# Mutations at the interface of a nanobody and a bacterial HEPN protein

The starting design is a 122-residue nanobody that sits against a largely helical surface of a bacterial HEPN domain-containing protein. All structures and outcomes described here are computed predictions, not experimental measurements.

Target sequence: MLQKDQLQELSQLKLKDAKTLLTNNSYDSSFYLCGYAIELALKARICITLQWDGYPSTRKEFQNFNSFKTHDLEILLRLSGIEKKIVMDYILEWSEVINWNPEIRYDPPGTIDKEKAQMMINSTQTILEAI

Starting nanobody: QVQLQESGGGLVQAGGSLRLSCAASGSTSIILVSGWYRQAPGKEREFVATIDDDGDTSYADSVKGRFTISRDNAKNTVYLQMNSLKPEDTAVYYCAVAEMKRDRRYSLKAYWGQGTQVTVSS

Residues are numbered sequentially along each chain, not by an antibody scheme. The binder's framework residues Tyr37, Arg45, Phe47 and Trp112 cover target Asp89, Ile91 and Leu92, while Val33 of CDR1 rests on target Val87 and Met88. CDR2 meets target Lys84, Met88 and Asp89, and CDR3 reaches from Val87 across to Asp72. Each step mutates the parent sequence, meaning the best design so far.

## Step 1: Leu32Tyr/Leu108Met

Leu32 in CDR1 has no stable contact, and Leu108 in CDR3 lies against target Glu83 and Val87. The variant's predicted interface is about as good as that of the parent, which is retained. Both new side chains touch Val87, Met108 trades Glu83 for target Trp94, and binder Ser107 gains a backbone hydrogen bond to target Glu74, without evident net benefit.

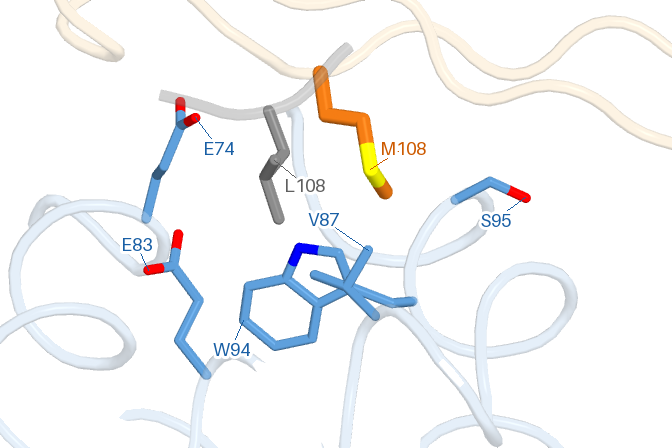
Leu108Met near target Glu83, Val87 and Trp94, with the old side chain gray, the new one orange and target residues blue. Here and below, any dashes link polar atoms that lie close in one sampled model; the text goes by what most predictions agree on, which may be fewer bonds.

## Step 2: Asp56Trp

Asp56 in CDR2 forms a salt bridge with target Lys84. Introduced into the parent sequence, Asp56Trp loosens predicted binding. The variant cannot be placed reliably, but losing a charge partner for the lysine is a plausible cause.

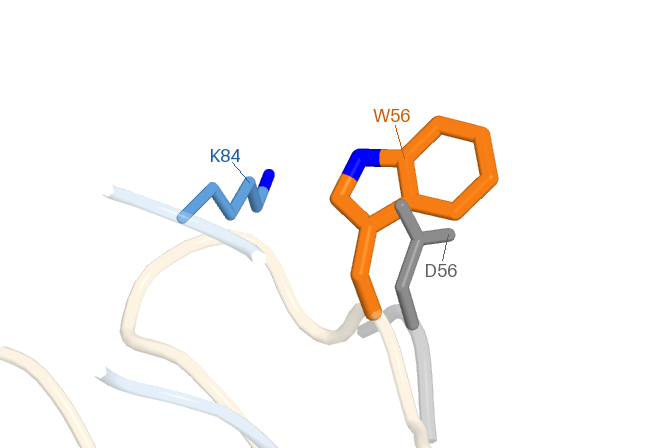
Asp56Trp beside target Lys84.

## Step 3: Ser58Asp/Leu108Val

Ser58 in CDR2 hydrogen-bonds to target Asp89, and Leu108 contacts target Glu83 and Val87. This variant is predicted to bind far worse. Its pose is uncertain; Asp58 may repel Asp89, or the shorter valine may fail to reach its partners.

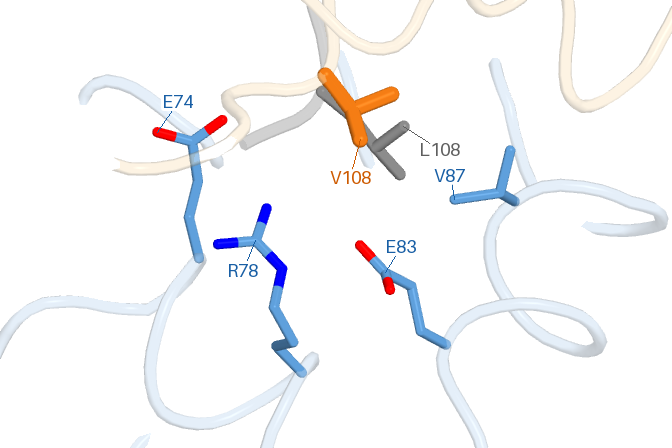
Leu108Val with target Glu74, Arg78, Glu83 and Val87.

## Step 4: Thr50Val/Ile51Glu

In CDR2, Thr50 rests on target Met88 and hydrogen-bonds to its backbone, while Ile51 only grazes it. With Thr50Val/Ile51Glu, the binder's modelled hold loosens sharply. No dependable structure emerges. Valine lacks threonine's hydroxyl, and glutamate puts a charge at a normally inward-facing position, so either could be responsible.

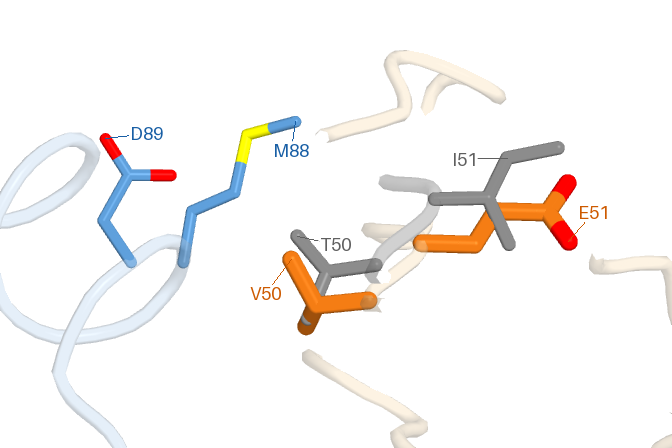
Thr50Val/Ile51Glu near target Met88 and Asp89.

## Step 5: Thr50Ser/Asp56Trp

Thr50 engages target Met88, and Asp56 pairs with target Lys84. Thr50Ser/Asp56Trp is expected to weaken binding greatly, and its contacts are unresolved. The loss exceeds that of Asp56Trp alone, suggesting that threonine's methyl group matters even when a hydroxyl remains.

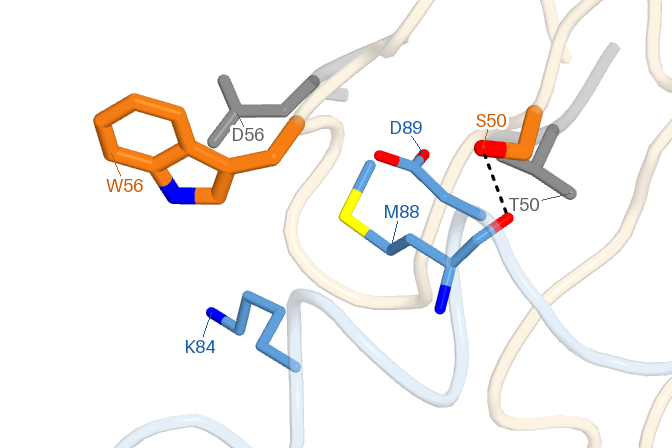
Thr50Ser/Asp56Trp with target Lys84, Met88 and Asp89.

## Step 6: Leu32Tyr

Leu32, which lacks a steady partner, now changes alone. Judged against the parent sequence, Leu32Tyr confers essentially no change in predicted binding and is not kept. The ring reaches target Val87, but binder Arg105 loses its salt bridge to target Asp72, perhaps offsetting the gain.

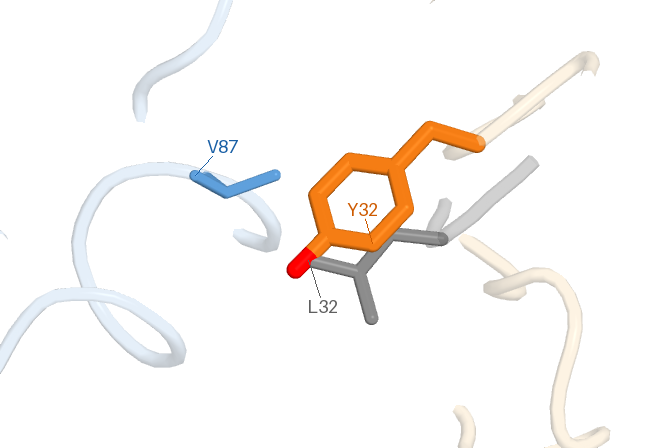
Leu32Tyr beside target Val87.

## Step 7: Tyr106Gln/Leu108Ala

In CDR3, Tyr106 lies against target Arg78 and makes a backbone hydrogen bond to it, while Leu108 covers target Glu83 and Val87. The computed interface is far worse than the parent's. No reliable pose is found, though both mutations remove nonpolar surface that probably helps seat the loop.

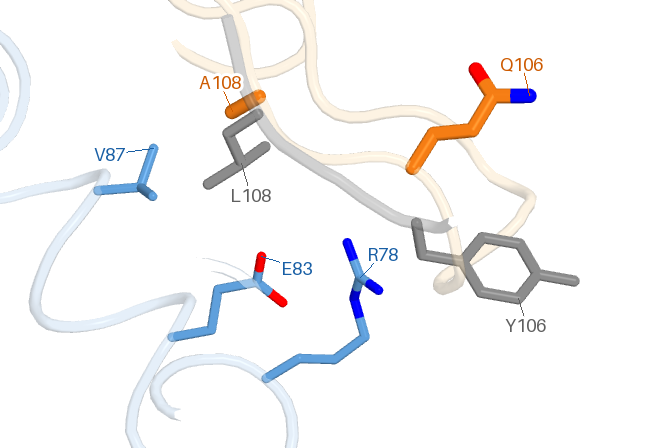
Tyr106Gln/Leu108Ala with target Arg78, Glu83 and Val87.

## Step 8: Thr50Val/Tyr106Trp

Thr50 contacts target Met88, and Tyr106 contacts target Arg78. Built into the parent sequence, the pair loosens predicted binding greatly. The geometry is uncertain. Every variant lacking Thr50 has fared badly, which suggests a need for threonine, although each carries a second mutation.

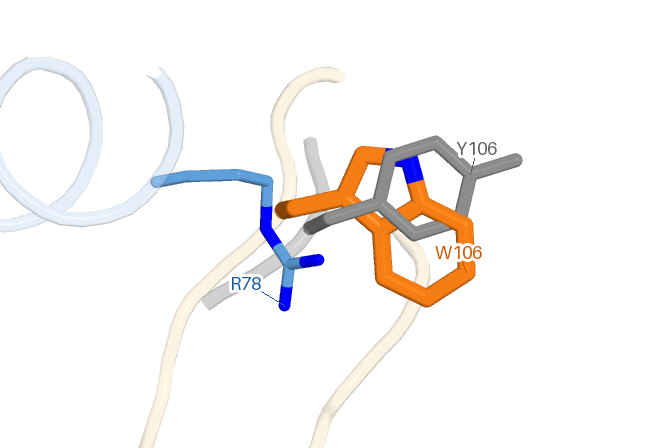
Tyr106Trp near target Arg78, with the variant superposed on the parent's pose.

## Step 9: Ile51Tyr/Thr57Leu

Ile51 and Thr57 in CDR2 only brush target Met88. The variant is predicted to bind worse and has no trustworthy pose. Such marginal contacts do not explain the loss; the loop's own shape may be disturbed.

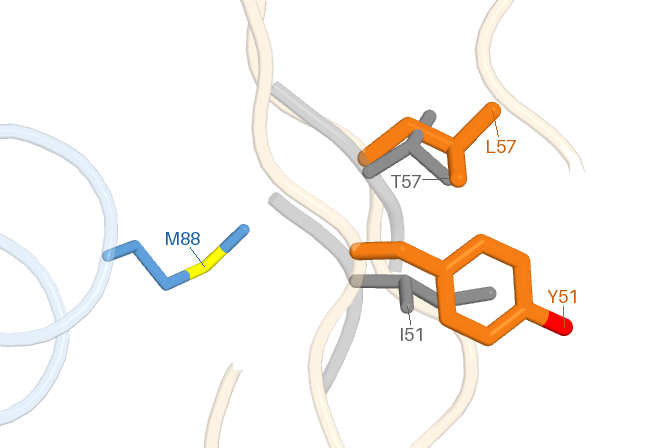
Ile51Tyr/Thr57Leu near target Met88.

## Step 10: Asp52Gln/Asp56Ser

Both CDR2 aspartates form salt bridges with target Lys84, and Asp52 also touches target Met88. With Asp52Gln/Asp56Ser, the modelled hold loosens. The new contacts are unclear, but neutral side chains cannot form salt bridges, which likely accounts for the loss.

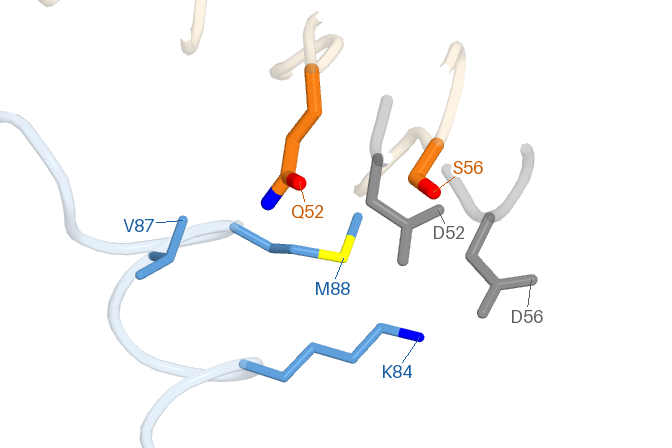
Asp52Gln/Asp56Ser with target Lys84, Val87 and Met88.

## Step 11: Ile30Asp/Ala98Leu

Ile30 in CDR1 makes no lasting contact, and Ala98 in CDR3 scarcely reaches target Val87 and Ile91. Ile30Asp/Ala98Leu is expected to improve binding greatly, and it replaces the starting design as the parent sequence. Leu98 packs against both hydrophobic residues, whereas Asp30 still has no stable partner. Filling the space left by alanine is the likelier explanation, although neither mutation is tested alone.

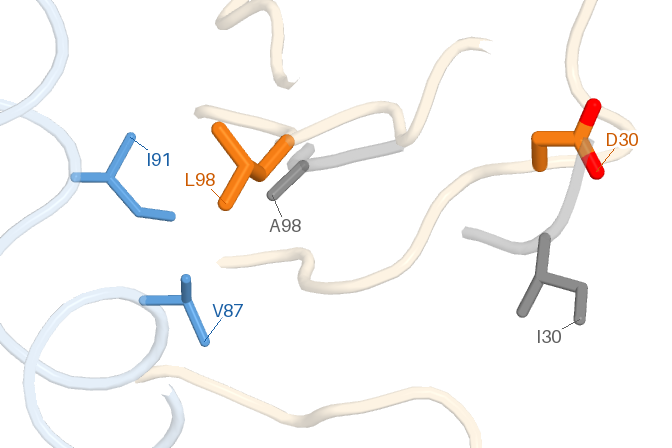
Ile30Asp/Ala98Leu with target Val87 and Ile91.

## Step 12: Leu32Tyr/Leu108Met

In the new parent, Leu32 remains unengaged, and Leu108 makes a backbone hydrogen bond to target Glu74. Against this parent, the pair confers improved predicted binding and is carried forward.

Tyr32 hydrogen-bonds to target Glu83 and rests on target Val87. Met108 keeps the backbone bond and contacts Glu74, Glu83 and Val87, although binder Tyr106 loses its backbone bond to target Arg78. The same pair is neutral in step 1, so its value appears to depend on context, perhaps on Leu98 settling the packing around Val87.

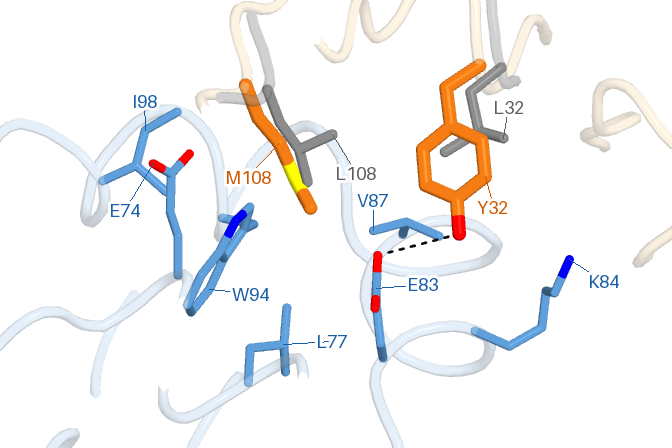
Leu32Tyr/Leu108Met with target Glu74, Glu83, Val87 and Trp94.

## Step 13: Ile51Leu/Asp52Glu

Ile51 skims target Met88, while Asp52 touches it and pairs with target Lys84. This variant is predicted to bind far worse. Leu51 remains marginal, Glu52 keeps the salt bridge and lies against both residues, and binder Asp54 gains a bridge to Lys84. However, Tyr32 loses its hydrogen bond to target Glu83, suggesting that even conservative changes here can disturb the neighboring fit.

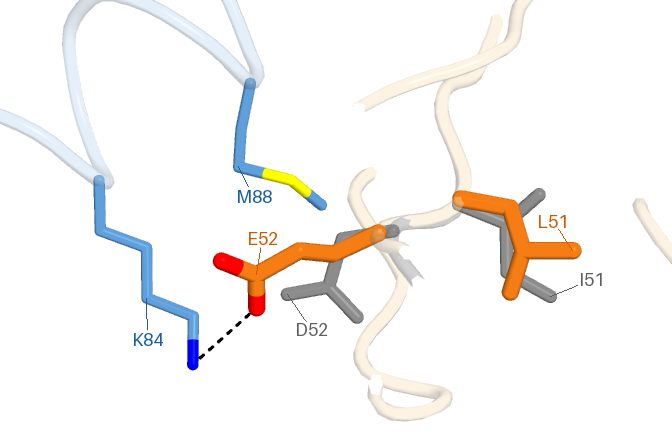
Ile51Leu/Asp52Glu near target Lys84 and Met88.

## Step 14: Tyr32His/Leu98Ile

Tyr32 engages target Glu83 and Val87, and Leu98 spans target Val87 and Ile91. With Tyr32His/Leu98Ile, the computed hold loosens sharply. His32 has no steady contact, and Ile98 retains only Ile91. Binder Val33 and Ser58 also lose their packing against target Ile91 and Met88, respectively. A smaller ring and an earlier-branching side chain probably leave Val87 poorly covered.

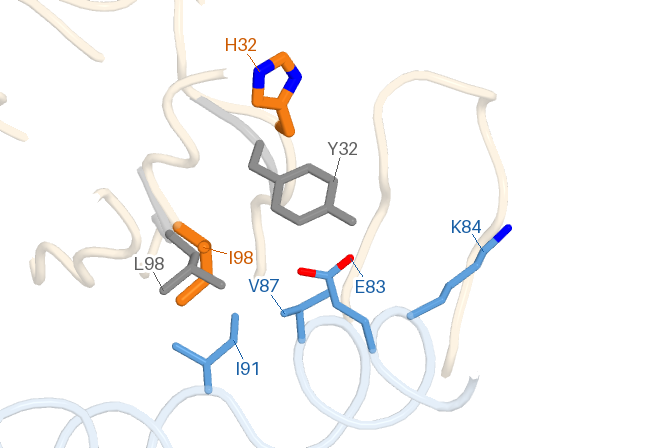
Tyr32His/Leu98Ile with target Glu83, Val87 and Ile91.

## Step 15: Ser107Lys

Ser107 in CDR3 hardly reaches target Glu74. Ser107Lys is expected to improve binding and joins the parent sequence. The lysine lies along Glu74 and forms a salt bridge, so both length and charge probably help. Elsewhere, binder Asp54 pairs with target Lys84, Met100 meets target Arg78, and Met108 reaches target Trp94.

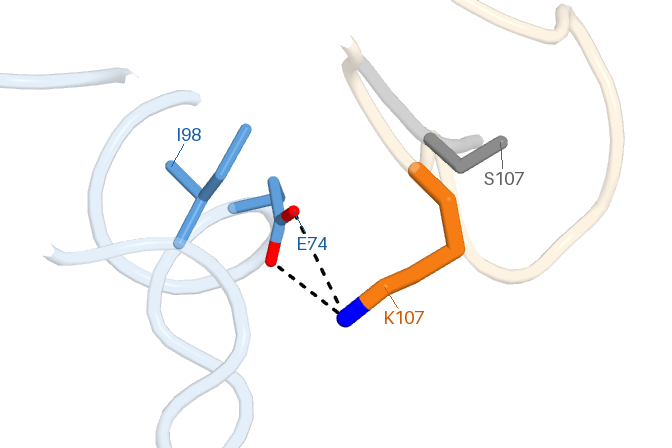
Ser107Lys with target Glu74 and Ile98.

## Step 16: Tyr106Phe

Tyr106 rests against target Arg78. Relative to the parent sequence, Tyr106Phe confers no appreciable change in predicted binding, and tyrosine stays. Phenylalanine makes the same contact, implying that the hydroxyl contributes little.

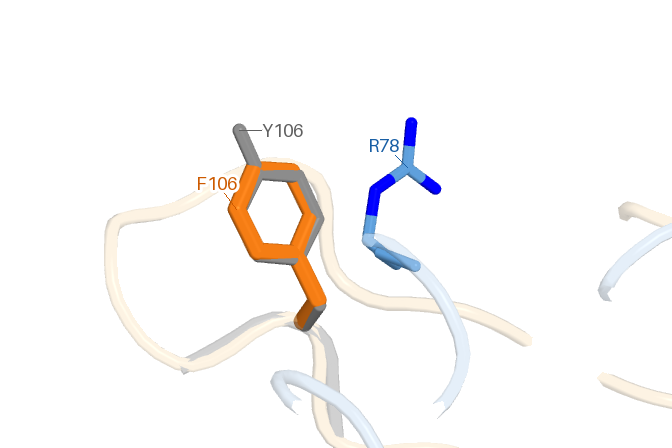
Tyr106Phe beside target Arg78.

## Step 17: Asp52Tyr/Tyr106Trp

Asp52 pairs with target Lys84 and touches Met88, while Tyr106 lies on target Arg78. The predicted interface is far worse than the parent's. Tyr52 contacts target Lys84, Val87 and Met88 but forfeits the salt bridge, which binder Asp56 takes up. Trp106 only grazes target Glu74 and Arg78, and binder Tyr32, Val33 and Ser58 lose some packing. Either larger side chain may be displacing its neighbors.

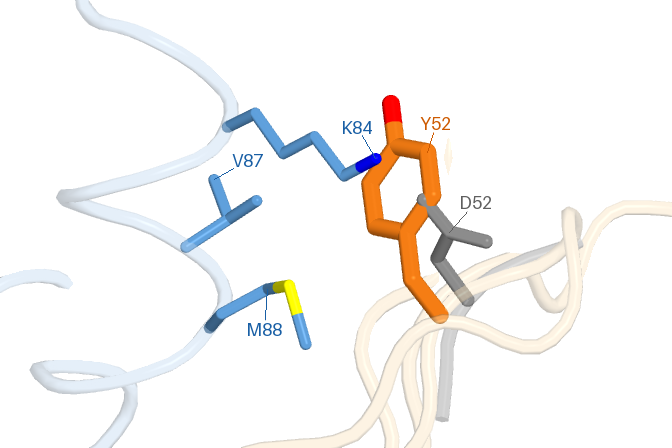
Asp52Tyr with target Lys84, Val87 and Met88.

## The resulting design: Ile30Asp/Leu32Tyr/Ala98Leu/Ser107Lys/Leu108Met

The best design combines the mutations of steps 11, 12 and 15. Its interface is modelled with confidence, and it is predicted to bind far better than the starting nanobody.

Final sequence: QVQLQESGGGLVQAGGSLRLSCAASGSTSDIYVSGWYRQAPGKEREFVATIDDDGDTSYADSVKGRFTISRDNAKNTVYLQMNSLKPEDTAVYYCAVLEMKRDRRYKMKAYWGQGTQVTVSS

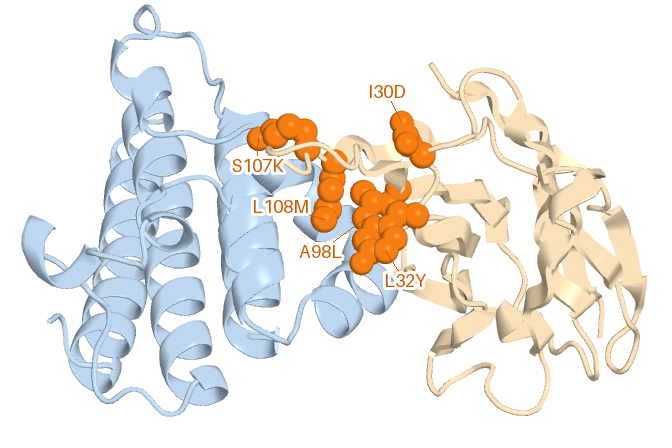
The final complex, with the target pale blue, the binder pale orange and the mutated side chains as orange spheres.

## What the target wants from a binder

The predictions favor close hydrophobic coverage of target Val87, Met88, Ile91 and Leu92, supplied by binder Val33, Tyr37, Leu98 and Trp112. Once Ile30Asp/Ala98Leu is present, they also favor Tyr32 together with Met108, adding contact around Val87 and a hydrogen bond to target Glu83.

Around this patch, they favor complementary polar groups: aspartates at binder positions 52 and 54 or 56 for target Lys84, lysine at 107 for target Glu74, and small hydroxyl-bearing residues, Thr50 and Ser58, for the target's Met88 backbone and Asp89. At binder position 106, either tyrosine or phenylalanine suits target Arg78.

They disfavor neutralizing or enlarging the CDR2 aspartates at 52 and 56, replacing Thr50 or Ile51, placing an acid at 58 or tryptophan at 106, shortening residue 108, and withdrawing side chains from target Val87. Most of these cautions come from paired mutations, so the individual contributions remain uncertain.